# Designing an antibody against a Streblomastix trafficking subunit

The target is a trafficking protein particle complex subunit from Streblomastix strix, possibly a single domain of it: MVGLSSLWIISSSGSLIYKKDFGKVPPLSETDVLIIGSIFFSQHIISKRWSPVPNSTSGFETIETDEFRVQCLLTPTDITFFIVADLDAKNLQLILQKVYEHYSDYVNKNPFYIPGQPIKCPMFDQKIALLQ

The starting binder is an antibody Fv: VH: EVQLQESGPSLVKPSQTLSLTCSVTGDSITSSIWSWIRKFPGNKLEYMGYILSKRFLYYHPSLKSRISITRDTSKNQYYLQLNSVTTEDTATYYCASRAGDVWGAGTTVTVSS VL: DIVLTQSPATLSVTPGDSVSLSCRASQSVRRFLHWYQQKSHESPRLLIKYASQSVSGIPSRFSGSGSGTDFTLSINSVETEDFGMYFCQQLGSSPFTFGGGTKLEIK

Predicted structure:
Amino acid sequence: MVGLSSLWIISSSGSLIYKKDFGKVPPLSETDVLIIGSIFFSQHIISKRWSPVPNSTSGFETIETDEFRVQCLLTPTDITFFIVADLDAKNLQLILQKVYEHYSDYVNKNPFYIPGQPIKCPMFDQKIALLQ
Amino acid sequence: EVQLQESGPSLVKPSQTLSLTCSVTGDSITSSIWSWIRKFPGNKLEYMGYILSKRFLYYHPSLKSRISITRDTSKNQYYLQLNSVTTEDTATYYCASRAGDVWGAGTTVTVSS
Amino acid sequence: DIVLTQSPATLSVTPGDSVSLSCRASQSVRRFLHWYQQKSHESPRLLIKYASQSVSGIPSRFSGSGSGTDFTLSINSVETEDFGMYFCQQLGSSPFTFGGGTKLEIK
Repeated sequence: MVGLSSLWIISSSGSLIYKKDFGKVPPLSETDVLIIGSIFFSQHIISKRWSPVPNSTSGFETIETDEFRVQCLLTPTDITFFIVADLDAKNLQLILQKVYEHYSDYVNKNPFYIPGQPIKCPMFDQKIALLQ
Repeated sequence: EVQLQESGPSLVKPSQTLSLTCSVTGDSITSSIWSWIRKFPGNKLEYMGYILSKRFLYYHPSLKSRISITRDTSKNQYYLQLNSVTTEDTATYYCASRAGDVWGAGTTVTVSS
Repeated sequence: DIVLTQSPATLSVTPGDSVSLSCRASQSVRRFLHWYQQKSHESPRLLIKYASQSVSGIPSRFSGSGSGTDFTLSINSVETEDFGMYFCQQLGSSPFTFGGGTKLEIK
């Protein structure tokens, strides 16, 4: 599995609610990720949100730099997901779809989770740690 | 500490190209967003654009036909080029880290014949 | 483009006063709103990021609040070095835009 660097989740209010490092520290700071999120959320990325319709690619965007790739996902509820990975990383969209499924199953459906707050869900952490 | 310094001409004639350099120290330009912002007489600020990579950059729509932002990672510098300038482009030009975390000192450019 | 309207345009105060500066967006920018200070002959300085997040090296008398379309910068007990221009900037939608500024001046 090609190296993932980090995962970031931004709430509908624009707050960072989750961060996971996969062992390679990315050069991106929290501020960089939030700015990229603003760009992705904005009208520059034509206001398309991911639909759970099978085979939909709406709501996804890949950003490539000289040193890393970023896969972005904007959900219908305005939650933004980022994976930062090596340039040769593959299947980032599929990986991010799986992250969203885990979010839905272990965070969104958790009766003790308050939307907009930092994610403190051990089962979600376990599922995210298994990505690679 | 990130530090930014603009350099380039202070006077440009109408219809010519304005070219500015931002020299960055204290951080690498390859891993974040780097911006150009200008301040017109009368305290009006305009966000001109940014560069994240040669394949991912943004230009303000009003400038899109005549602006270019590029970088040279070996020199840790990034550049603004504004073609076909008019007197309305007279402003103080700043480079800035991210969208405005740290600003350069600014360079005043006057466009006049 | 998202228009940011700052009010008042000028605010005259005596050192020691507490003040609030308003920034209103023409549409929601969520929490993606920064505040800057610019004194005469200086570059802008970031004071508050993402509506209310403190910035290292900025005195605690500066604080920010708001979300969506209505934002406030508060300065508790204004000091003489605080006089100058204050700008808000939105990062919620490209193009990123600035407000017209509020001048804080001595009464």

The site centers on a target helix running through T31, D32, L34, I35, I36, S38, I39, F41 and S42. Around it lie the S11–S15 loop, P27 and L28, and the strand and loop from I63 to F68, which include the acidic E64, D66 and E67.

Antibody residues are marked heavy or light and numbered sequentially along each chain. All structures and binding outcomes here are computed, and none is measured. Each variant is compared with the parent sequence, the best design up to that point.

## The loops along the central helix

What happens with heavy S32R and light G92Y together? Heavy S32, in CDR-H1, grazes target D32, while light G92, in CDR-L3, sits at the fringe of target S38 and S42.

Prediction: The variant ranks far lower, and its placement on the target is uncertain. Both mutations put bulk where a small residue sits near the helix, so either could cause crowding.

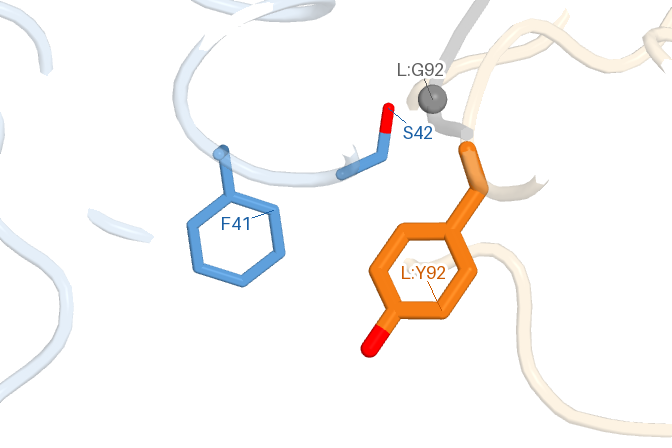
Light G92Y near target F41 and S42, with close-ups colored gray for the old side chain, orange for the new and blue for the target. Only one of the repeated predictions is pictured each time, with dashes for its possible hydrogen bonds; a bond that most other predictions lack is treated as absent in the text.

Can light F32R stand in for the CDR-L1 ring that rests against target G14 and S38?

Prediction: Computed binding drops sharply, with no reliable docking. A flat ring probably suits the surface exposed by these small residues better than a flexible, charged chain does.

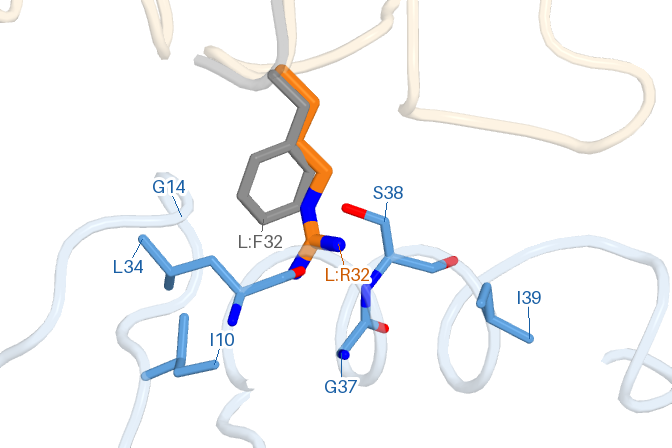
Light F32R, laid onto the parent's pose, with target G14, L34 and S38.

How do heavy R98S and A99G affect CDR-H3? Heavy R98 forms a salt bridge with target D32, hydrogen-bonds to S29 and lies against T31 and I35. Heavy A99 also meets I35.

Prediction: The variant ranks far higher and becomes the parent sequence. The smaller residues only skim the helix, but heavy S32 gains a hydrogen bond to target D32 and light L91 now reaches I35. Trimming this loop may let its neighbors seat better, outweighing the lost salt bridge. Neither mutation can be credited alone.

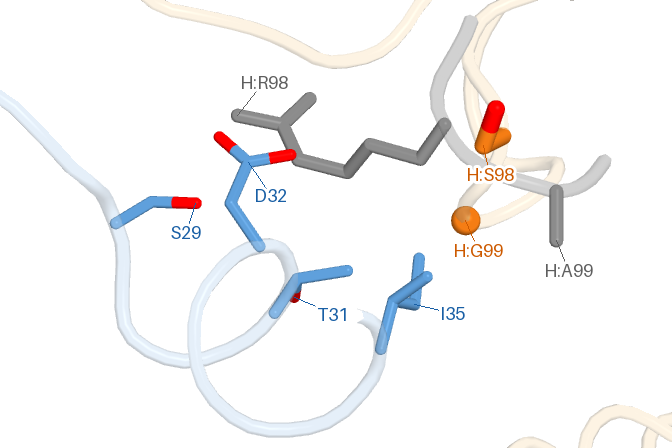
Heavy R98S and A99G beside target S29, T31, D32 and I35.

What follows from light Y50R with light S93K? Light Y50, in CDR-L2, covers target L34, and light S93, in CDR-L3, brushes S42.

Prediction: The pair is predicted to be very damaging, and no dependable complex emerges. Replacing the aromatic cover of a leucine with a charge is a plausible cause, though the lysine may contribute.

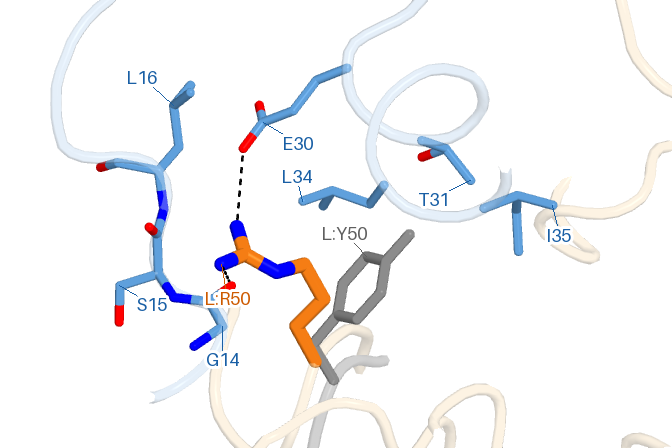
Light Y50R among target E30, T31, L34 and I35.

Does heavy S32T change anything? The serine now hydrogen-bonds to target D32.

Prediction: Computed binding goes down. Threonine keeps a hydroxyl but loses the bond and makes only faint contact with D32. Its extra methyl may hinder the required orientation in a tight space.

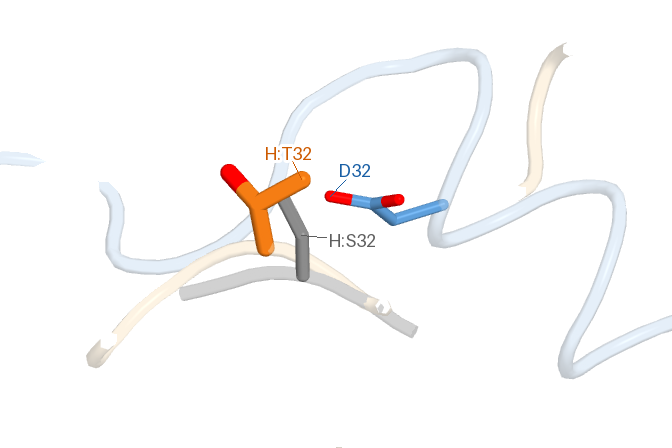
Heavy S32T next to target D32.

## Around target I39 and the flanking loops

How does heavy Y50P fare alongside light R30Q? Heavy Y50, in CDR-H2, leans on target I39. Light R30, in CDR-L1, hydrogen-bonds to the backbone of target S12 and lies along S13 and F41.

Prediction: This variant ranks far lower and cannot be placed with confidence. Proline removes a ring and may distort its strand, while glutamine lacks arginine's reach and charge. Either could be responsible.

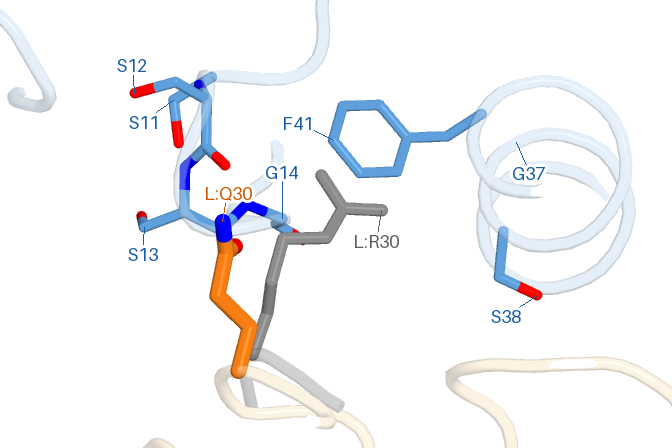
Light R30Q, laid onto the parent's pose, near target S12, S13 and F41.

What about light S94P, where the CDR-L3 serine makes only glancing contact with target I39?

Prediction: The mutation is predicted to be helpful and joins the parent sequence. Proline fits against I39, offering a nonpolar ring to a nonpolar side chain. It may also stiffen the loop.

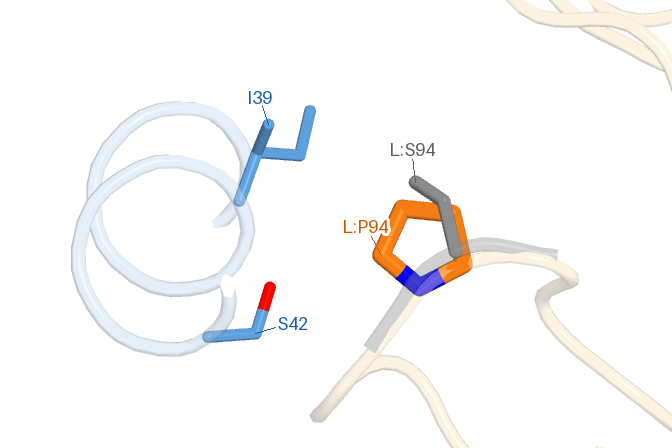
Light S94P beside target I39 and S42.

What comes of heavy L52F with heavy D101E? Heavy L52, in CDR-H2, contacts target T65, whereas heavy D101, in CDR-H3, has no steady partner on the target.

Prediction: The pair is predicted to be harmless but no better, so the parent sequence stays. The phenylalanine reaches target L28, I36 and F68 as well as T65, and the glutamate hydrogen-bonds to T31. Light R31, however, loses a hydrogen bond to target S15. Gains and losses may cancel.

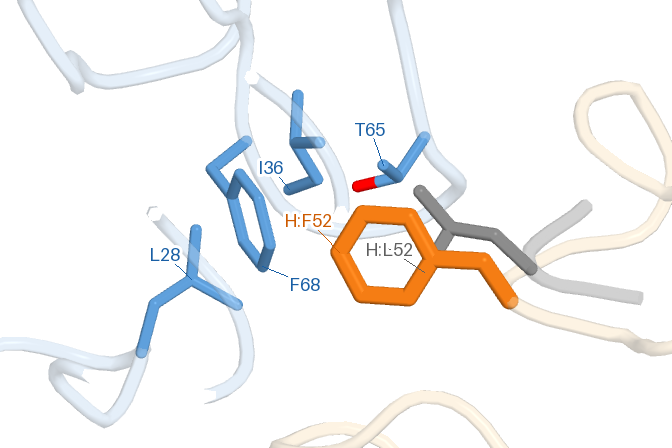
Heavy L52F among target L28, I36, T65 and F68.

What does light R30G do on its own, given the arginine's contacts with target S12, S13 and F41?

Prediction: Computed binding falls steeply, and the docking becomes uncertain. Glycine has no side chain to make those contacts and may loosen CDR-L1. The arginine appears to anchor this edge of the site.

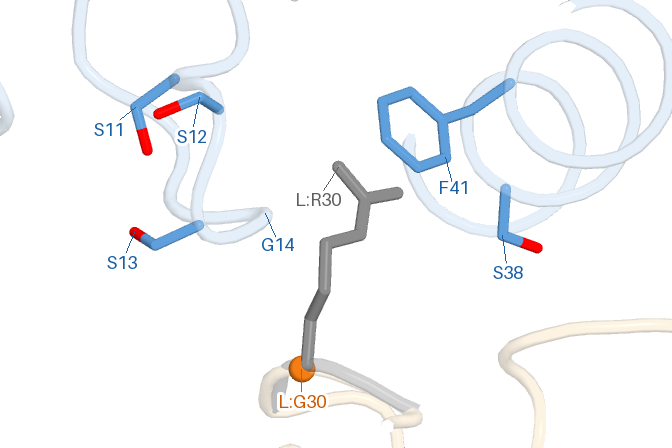
Light R30G, laid onto the parent's pose, with target S12, S13 and F41.

How does heavy L52F behave when paired with heavy Y50N? In the parent sequence, the leucine meets target T65 and the tyrosine covers I39.

Prediction: The combination is predicted to be very harmful. The phenylalanine again makes broad contact, now including target I63, but the asparagine scarcely reaches I39. Light F96 gains contact with target S38, while light F32 loses L34 and S38. Since L52F is tolerated in its earlier pairing, suspicion falls on the small, polar replacement for tyrosine.

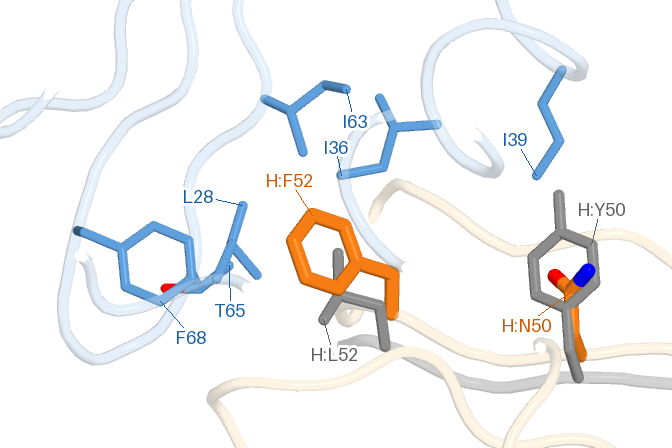
Heavy L52F and Y50N with target L28, I36, I39, I63, T65 and F68.

Do heavy S31R and light S54L shift the ranking? Heavy S31, in CDR-H1, skims target P27, L28 and D32. Light S54, in CDR-L2, has no lasting target contact.

Prediction: Computed binding is about unchanged, and neither mutation is kept. The arginine forms a salt bridge with target E67, hydrogen-bonds to the P26 backbone and rests on P27, while the leucine finds no partner. Polar contacts at the rim may earn little because water competes for them.

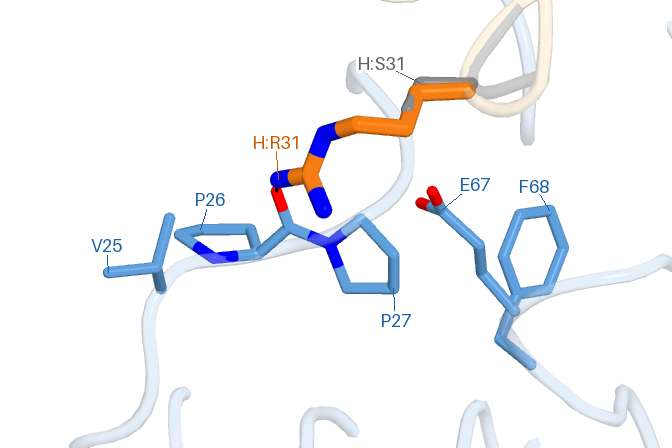
Heavy S31R near target P26, P27 and E67.

## The helix face and the S11–S15 loop

What is the effect of light F32T with light L91S? Light F32 spans target G14, L34 and S38. Light L91, in CDR-L3, meets target I35 and hydrogen-bonds to S38 through its own backbone.

Prediction: The variant ranks far lower. Both replacements retain only a faint touch on S38. Heavy I33 also loses target I35, and light R31 loses G14 and S15. A few gains, including a hydrogen bond from heavy S98 to target D32, do not compensate. The small polar residues probably leave the helix poorly covered.

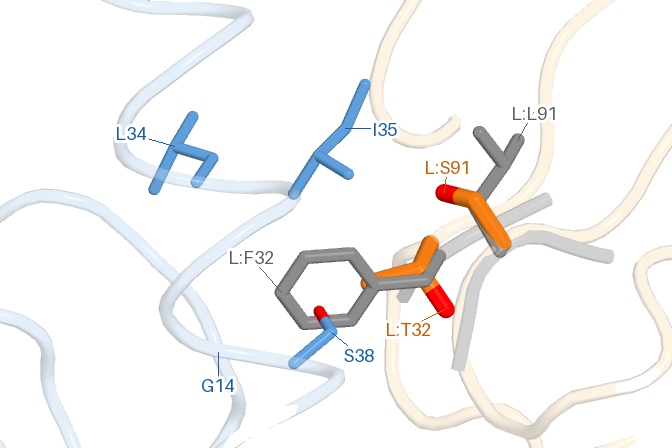
Light F32T and L91S facing target G14, L34, I35 and S38.

Where do heavy Y50P and G99A lead? The tyrosine lies against target I39, and the glycine just brushes T31 and I35.

Prediction: Computed binding goes down a long way. The alanine meets target T31, as does light Y50, and light P94 reaches S42. But the new proline hardly contacts I39, and heavy R55 loses its salt bridge with target E64. Losing the tyrosine fits the earlier declines, although the restored alanine may share the blame.

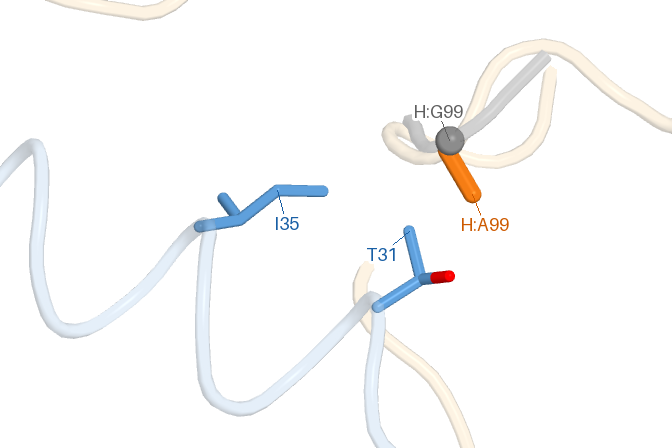
Heavy G99A beside target T31 and I35.

How do light R30V and R31M compare with the two arginines? Light R30 engages target S12, S13 and F41, while light R31 lies over G14 and S15 and hydrogen-bonds to S15.

Prediction: These mutations are predicted to be strongly damaging. Valine keeps only S13, and methionine merely grazes G14 and S15. This serine-rich loop seems to suit long hydrogen-bond donors, a role neither replacement can fill.

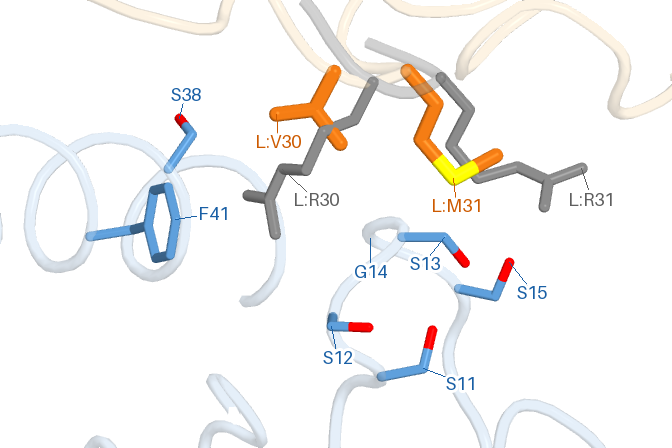
Light R30V and R31M along target S11–S15 and F41.

What results from heavy G100S with heavy D101E? Neither of the existing CDR-H3 residues contacts the target consistently.

Prediction: The pair is predicted to be advantageous and enters the parent sequence. The longer glutamate hydrogen-bonds to target T31, while the serine has no steady target contact. Heavy S98 gains a hydrogen bond to target D32, and heavy S31 settles against P27 and F68. The serine may help shape the loop, but D101E makes the same bond in an earlier, neutral pairing, so the credit cannot be divided.

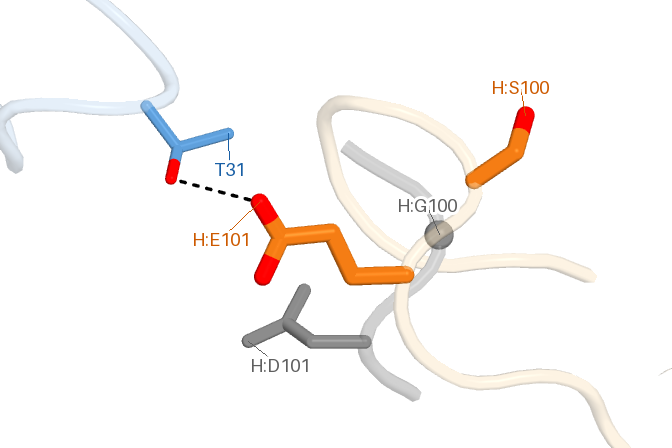
Heavy D101E and G100S near target T31.

What happens with heavy I33Y and L52V? Heavy I33, in CDR-H1, sits against target I35 and I36, with its backbone hydrogen-bonded to D32. Heavy L52 contacts T65.

Prediction: The variant ranks far lower and has no trustworthy binding pose. Tyrosine may be too large for the space against the helix, and valine may fall short of T65. Their effects cannot be separated.

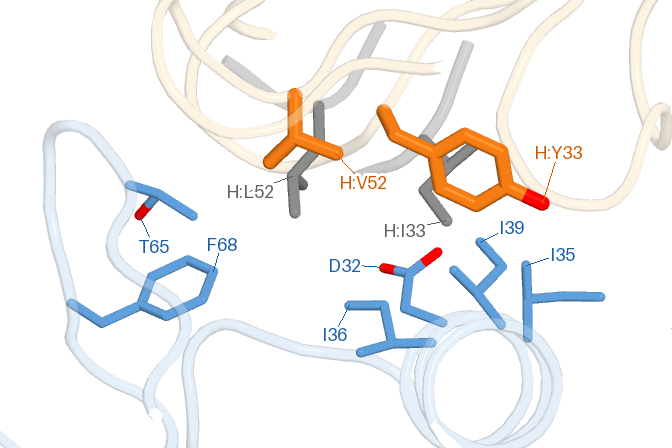
Heavy I33Y and L52V with target D32, I35, I36, I39, T65 and F68.

## What the target wants

The best design carries heavy R98S, A99G, G100S and D101E plus light S94P. It ranks far higher than the start, with a confidently predicted interface.

Its sequence is: VH: EVQLQESGPSLVKPSQTLSLTCSVTGDSITSSIWSWIRKFPGNKLEYMGYILSKRFLYYHPSLKSRISITRDTSKNQYYLQLNSVTTEDTATYYCASSGSEVWGAGTTVTVSS VL: DIVLTQSPATLSVTPGDSVSLSCRASQSVRRFLHWYQQKSHESPRLLIKYASQSVSGIPSRFSGSGSGTDFTLSINSVETEDFGMYFCQQLGSPPFTFGGGTKLEIK

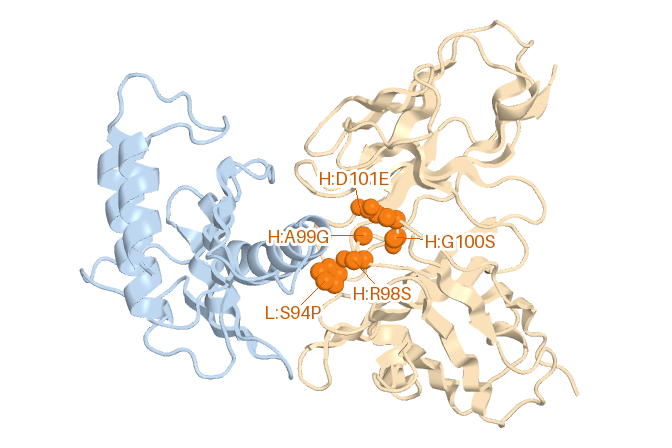
The whole final complex, with the target pale blue, the binder pale orange and side chains that differ from the start as orange spheres.

The predictions favor close nonpolar cover for the target helix. Heavy I33 and light L91 and F96 meet I35; heavy Y50 and F56 and light P94 and F96 surround I39; and light F32 and Y50 cover L34. Near target T31 and D32, they favor small residues at heavy 32, 98 and 99, with serines bonding to D32, and the pairing of heavy S100 with an E101 that reaches T31.

At the edges, the modelled interface relies on long donors, light R30 and R31, along the target's S11–S15 loop. Heavy R55 and framework residue heavy R71 pair with target E64 and D66, though neither is varied here.

The predictions argue against replacing light F32 or R30 and against even modest extra bulk at heavy S32. Paired mutations also caution against losing either Y50 or enlarging heavy I33. Added contacts, such as those of heavy F52 or R31, do not guarantee better computed binding.